Student: The target is the ArnR1-like winged helix-turn-helix domain-containing protein from the Asgard group.

Target sequence: MRRRSDDLDKWIAILSKLAQCEDGTSDDQNLGLSFYAIRSTAVSDYHKLTEILADMEKKGFIRVIEEEKELPDGGRTTIKRYKITLKGMQTLFQILIPARDALRKLDY

Starting minibinder: MSIEEIAEAILDVAFLIIDYMEEEEEEEEDEEAREERKKRIEELKKKFYALIARLEKKRKELQ

Here is the predicted structure of the unmutated complex.
């Protein structure tokens, strides 16, 4: 129970953060959130976040967009950005949040 | 079922629904198979919300 409850909270934190970014930005410039941005605001554990994002992508709850950036020294790097899908939005609000709300009433 | 057992069932069914969604995405399916899988997902969602309602009823019985 506790381990799966902790996973539930992490899934909600990630998907909620991604969903907020879809609402608050212009679609033309919405490239999604970087791994760092998610880690700093939702799930700080590097290995756990990596595991969850991979699972979410596999299940179709998020999309990964690769962006190439040029570093100041002329080098290049590839940055992954993450966007929530319609399936992810539906799952977040229809399943994950209702489950957490039901369970939180027990923890008072 | 106890309150704790109902809570565990809610979590189990939530993640089972999520797993069914992956199965649909990973396999080549004809339209008949796709509709069957959607039906199974909807049945699981009904069970999920029924469990939530039963948890609330049981909690009220203890007040």
């Amino acid at each position: 129970m506790r381990r799966r409850s902790d996973d539930l909270d992490k899934w909600i934190a990630i998907l909620s953060k991604l969903a907020q970014c879809e609402d608050g930005t212009s679609d033309d410039q919405n490239l999604g959130l970087s791994f760092y941005a998610i880690r700093s605001t939702a799930v700080s554990d590097y290995h756990k976040l990596t595991e969850i994002l991979a699972d979410m992508e596999k299940k179709g709850f998020i999309r990964v967009i690769e962006e190439e950036k040029e570093l100041p020294d002329g080098g290049r790097t590839t940055i992954k950005r993450y966007k929530i899908t319609l399936k992810g939005m539906q799952t977040l609000f229809q399943i994950l949040i209702p489950a957490r709300d039901a369970l939180r009433k027990l923890d008072y | 079922m106890s309150i704790e057992e109902i809570a565990e069932a809610i979590l189990d069914v939530a993640f089972l629904i999520i797993d069914y969604m992956e199965e649909e995405e990973e396999e080549e399916e004809d339209e008949e198979a796709r509709e069957e899988r959607k039906k199974r997902i909807e049945e699981l969602k009904k069970k999920f919300y029924a469990l939530i309602a039963r948890l609330e009823k049981k909690r009220k019985e203890l007040q």

The binding outcomes here are computed from predicted structures, so neither is measured.

What do binder mutations F15W and E23P do?

Tutor: They give a better predicted binder, which becomes the baseline. In the binder's first helix, F15 lies against target R4 and L8, whereas the larger W15 meets D7, L8 and W11. Loop residue P23 rests against target K58 and K59, where E23 had no lasting contact. Either mutation could be responsible.

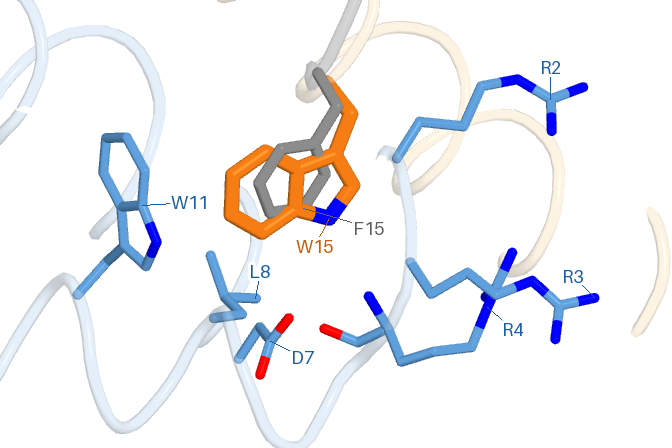
F15W beside target R4, D7, L8 and W11, with the old side chain gray, the new one orange and target residues blue. Here and below, any dashes link polar atoms that lie close in one sampled model; the text follows the consensus of the predictions, so the two can differ.

Student: What about W15H with I18F?

Tutor: This variant is a far poorer predicted binder. The baseline's I18, also in the first helix, nestles among target W11, K59, F61, T91 and L96. Phenylalanine may crowd that site while histidine offers less surface than tryptophan, but the variant cannot be placed reliably.

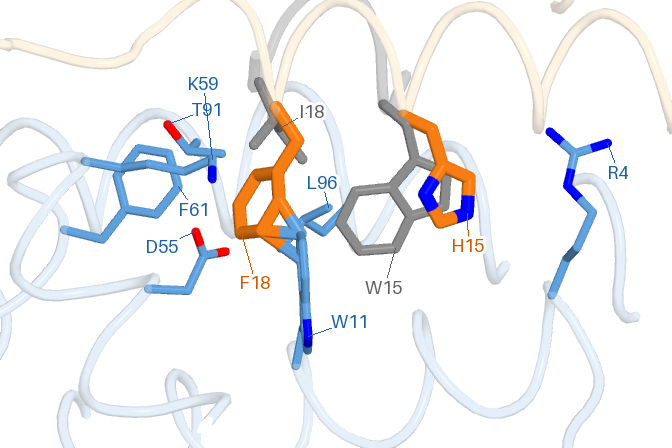
I18F and W15H, with target W11, K59, F61, T91 and L96.

Student: And I18E with P23Y?

Tutor: The result is a much poorer predicted binder. E18 keeps target W11 and F61 and forms a salt bridge with R3, but loses K59, T91 and L96. Y23 gives up target K58 and K59 and only grazes K87. A charge probably suits the largely nonpolar site at 18 badly, though both mutations may contribute.

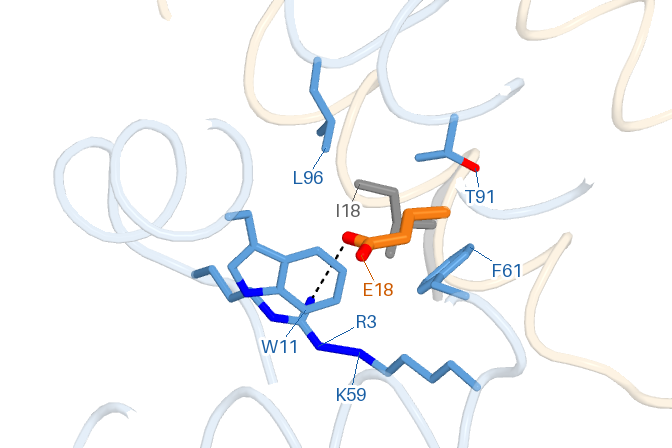
I18E, with target R3, W11, F61, T91 and L96.

Student: How do L11F and I17W fare in the first helix?

Tutor: Together they make a far poorer predicted binder. F11 adds target R3 and L8 to leucine's contacts, and W17 touches target I95 just as isoleucine does. However, binder I52 loses target P98 and A102, suggesting that the added bulk displaces the second helix.

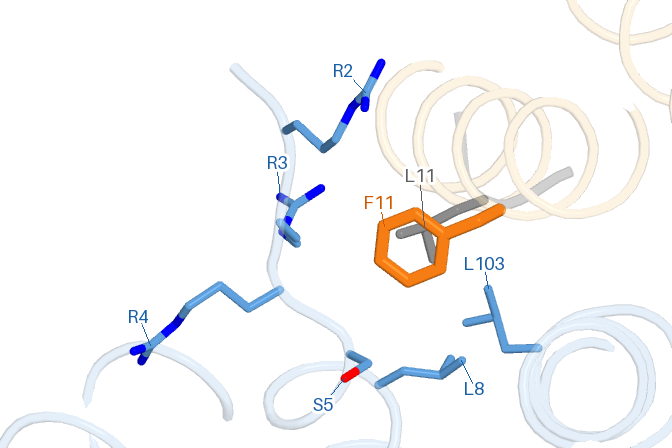
L11F, with target R3, R4, S5, L8 and L103.

Student: What happens with W15L and M21E?

Tutor: That is a poorer predicted binder. L15 reaches only target R4, leaving D7, L8 and W11. In the loop, E21 stays against target F61 and K87, exchanging a backbone hydrogen bond to K87 for a salt bridge. Losing the broad tryptophan ring plausibly outweighs that charge pairing.

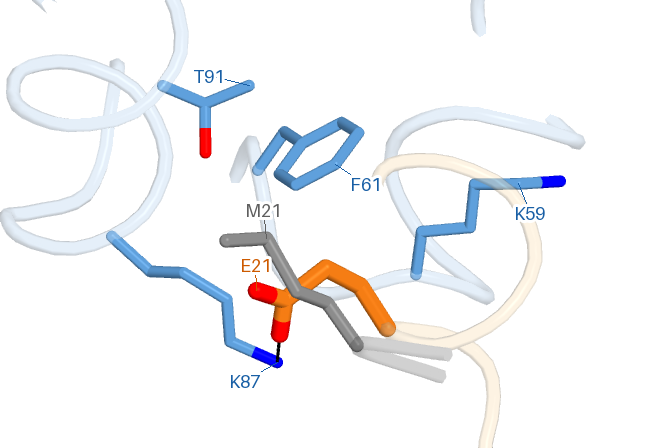
M21E, with target F61 and K87.

Student: And E8D with M21D?

Tutor: This pair yields a better predicted binder, and both mutations join the baseline. In the first helix, E8 had no stable partner, but D8 touches and hydrogen-bonds to target Y108, which also gains a backbone hydrogen bond from binder E4. D21 loses target F61 but keeps the backbone bond to K87 and adds a salt bridge. Aspartate's shorter reach may allow both bonds, though neither mutation is tested alone.

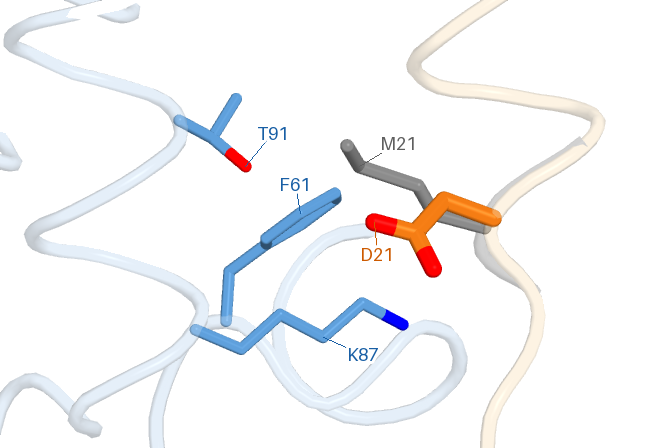
M21D, with target F61, K87 and T91.

Student: What do E35K and E36A do in the second helix?

Tutor: Predicted binding is essentially unchanged, so the baseline stays. Neither position engages the target consistently before or after, which probably explains why even a charge reversal is tolerated.

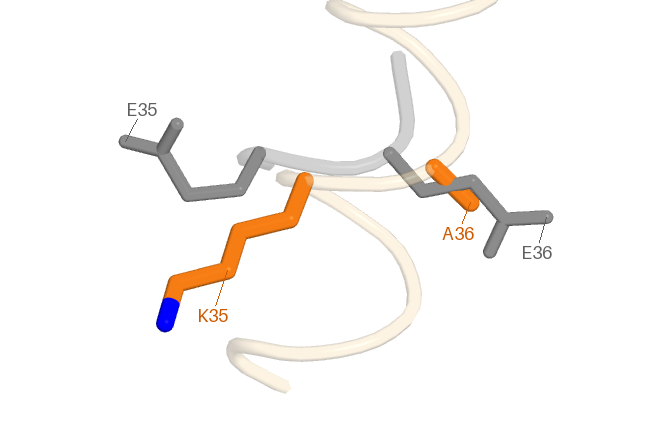
E35K and E36A, with no target residue near enough to draw.

Student: How about I18V and K45E?

Tutor: They produce a poorer predicted binder. V18 holds target W11 and F61 but loses T91 and L96, so valine seems too small to fill the site. In the second helix, K45 only brushes target Q94 and I95, and E45 only I95, although the reversed charge could still matter.

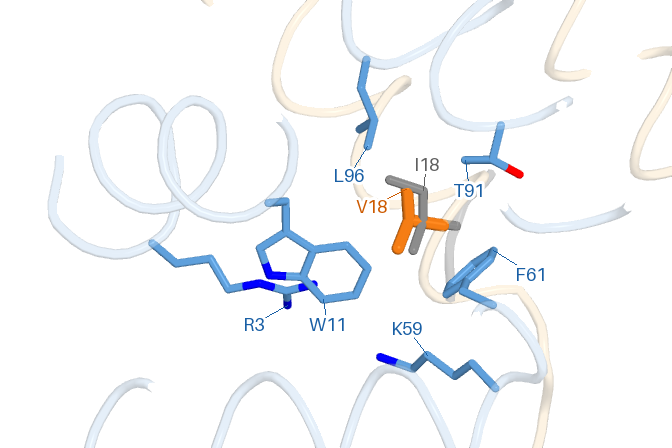
I18V, with target W11, F61, T91 and L96.

Student: What comes of E22L with F48I?

Tutor: A poorer predicted binder results. In the second helix, F48 spans target I95, P98 and A99, while I48 reaches only I95, suggesting that this patch needs the ring's breadth. In the loop, L22 lacks E22's backbone bond to target K87, and binder D21's salt bridge also disappears.

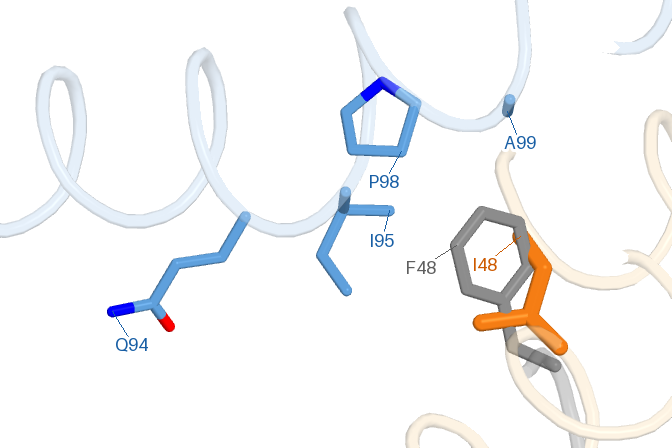
F48I, with target I95, P98 and A99.

Student: And D8Y with E22W?

Tutor: This variant is also a poorer predicted binder. Y8 leaves target Y108 for L103 and L106, and W22 merely skims target K59 and K87, without the backbone bond. The new nonpolar contacts apparently fail to repay the lost hydrogen bonds.

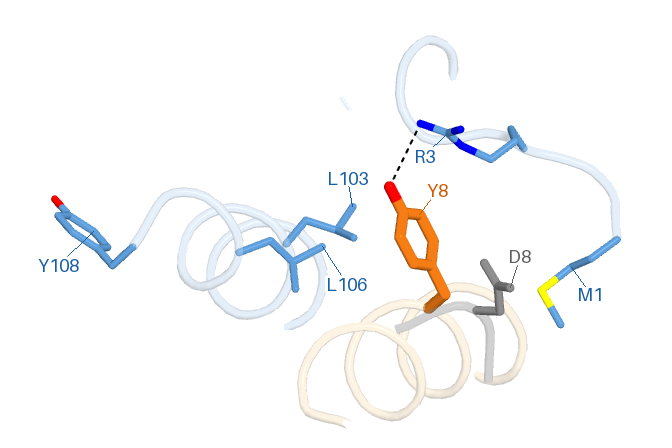
D8Y, with target L103, L106 and Y108.

Student: What about W15Y and K45Q?

Tutor: Against the baseline, that is a poorer predicted binder. Y15 hydrogen-bonds to the target backbone at R4 and L8 but gives up tryptophan's packing against D7, L8 and W11. Q45 remains marginal, near target I95, while binder E4, A7 and D8 lose interactions with target Y108. Being aromatic seems insufficient at 15.

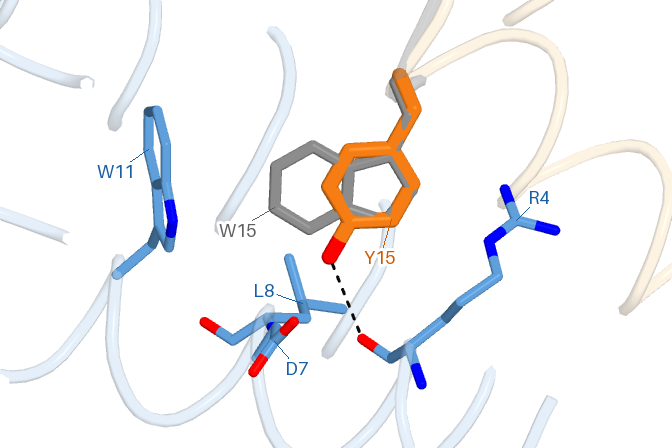
W15Y, with target R4, D7, L8 and W11.

Student: How does I17V with F48W turn out?

Tutor: It is a far poorer predicted binder. Both original residues touch target I95, so shrinking one and enlarging the other might spoil their shared fit. No dependable arrangement of the complex emerges to support that explanation.

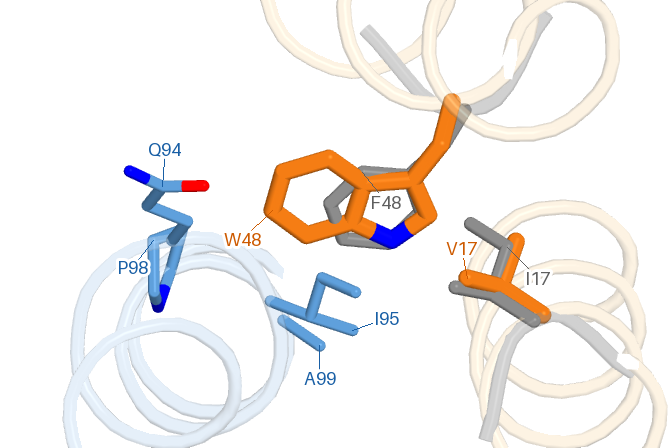
F48W and I17V, with target Q94, I95, P98 and A99.

Student: And D8L with P23Y?

Tutor: These mutations make a poorer predicted binder. Neither new side chain finds a steady partner, whereas D8 holds target Y108 and P23 meets target K58 and K59. Binder E22 gains a salt bridge to K58, apparently too little to compensate.

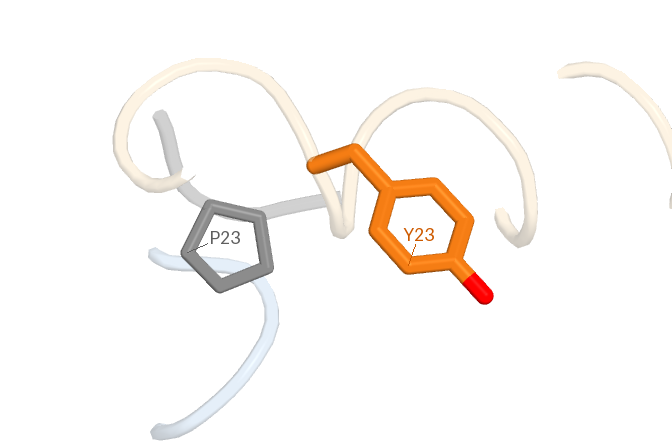
P23Y, with the old binder laid onto the new pose and no target residue near enough to draw.

Student: What do A7G and F48D do?

Tutor: They leave a much poorer predicted binder. D48 abandons target I95, P98 and A99, a nonpolar patch unlikely to welcome a carboxylate. G7 loses alanine's contact with target Y108, and glycine may also loosen the first helix.

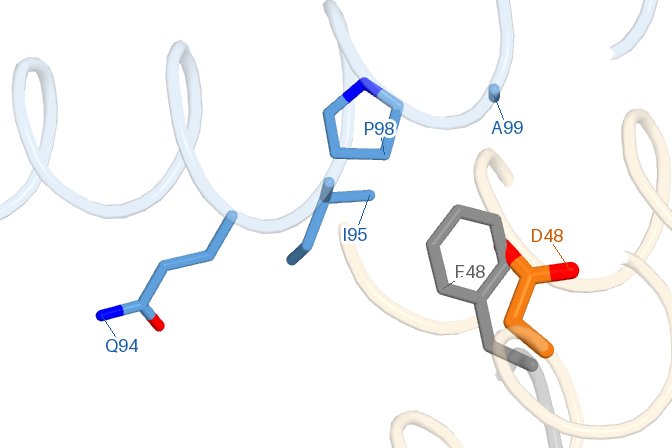
F48D, with target I95, P98 and A99.

Student: How about D8P with I17T?

Tutor: The variant is a far poorer predicted binder. Its placement is too uncertain to read contacts from. Proline could disrupt the first helix and cannot make aspartate's hydrogen bond to target Y108, while threonine offers target I95 less nonpolar surface.

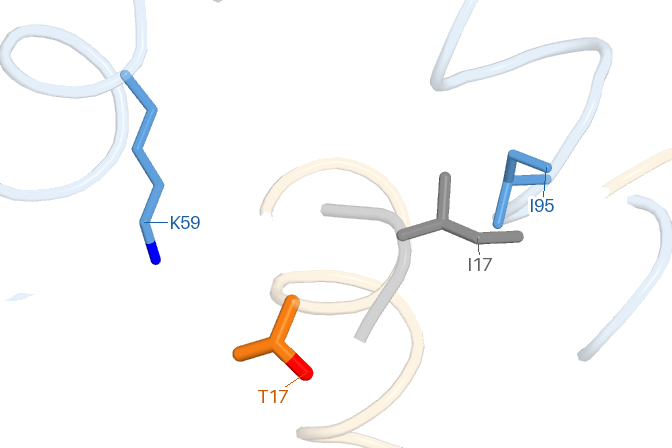
I17T, with the variant laid onto the earlier design's pose beside target K59 and I95.

Student: And D19F with D21S?

Tutor: Predicted binding stays about level, and the baseline is kept. In the first helix, F19 replaces a salt bridge to target K59 with a glancing touch. S21 loses its bonds to target K87 and settles against F61. The contacts do not explain why these losses cost so little.

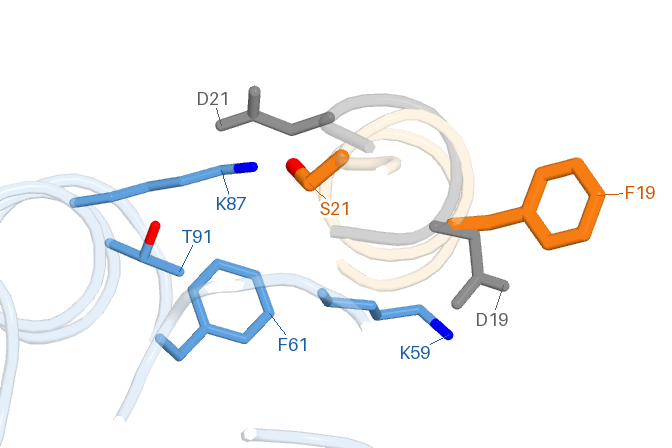
D21S and D19F, with target K59, F61, K87 and T91.

Student: Which design is best overall?

Tutor: The baseline carrying E8D, F15W, M21D and E23P. It is a far better predicted binder than the start, with a confidently modelled interface.

Final sequence: MSIEEIADAILDVAWLIIDYDEPEEEEEEDEEAREERKKRIEELKKKFYALIARLEKKRKELQ

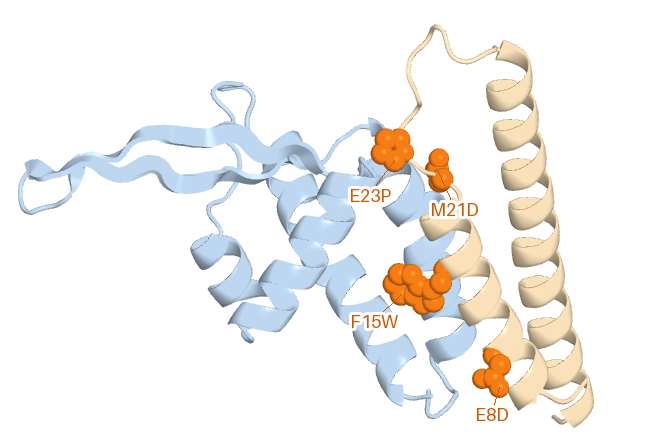
The whole final complex, with the target pale blue, the binder pale orange and side chains that differ from the start as orange spheres.

Student: What does this target want from a binder?

Tutor: The predictions favor a closely fitted nonpolar core, although paired mutations make each position's preference an inference. That means tryptophan at binder position 15 against target D7, L8 and W11; isoleucine at 18 against W11, F61, T91 and L96; and phenylalanine at 48 across I95, P98 and A99. Binder L11 and I17 flank this core with medium-sized aliphatic side chains.

At the edges, they favor binder D8 beside target Y108, P23 against K58 and K59, and D21 and E22 at K87, though the salt bridges from 19 and 21 appear dispensable. Positions 35 and 36 tolerate change. The predictions argue against smaller residues at 15, negative charge or altered size at 18 and 48, extra bulk at 11 and 17 together, and proline or glycine within the first helix.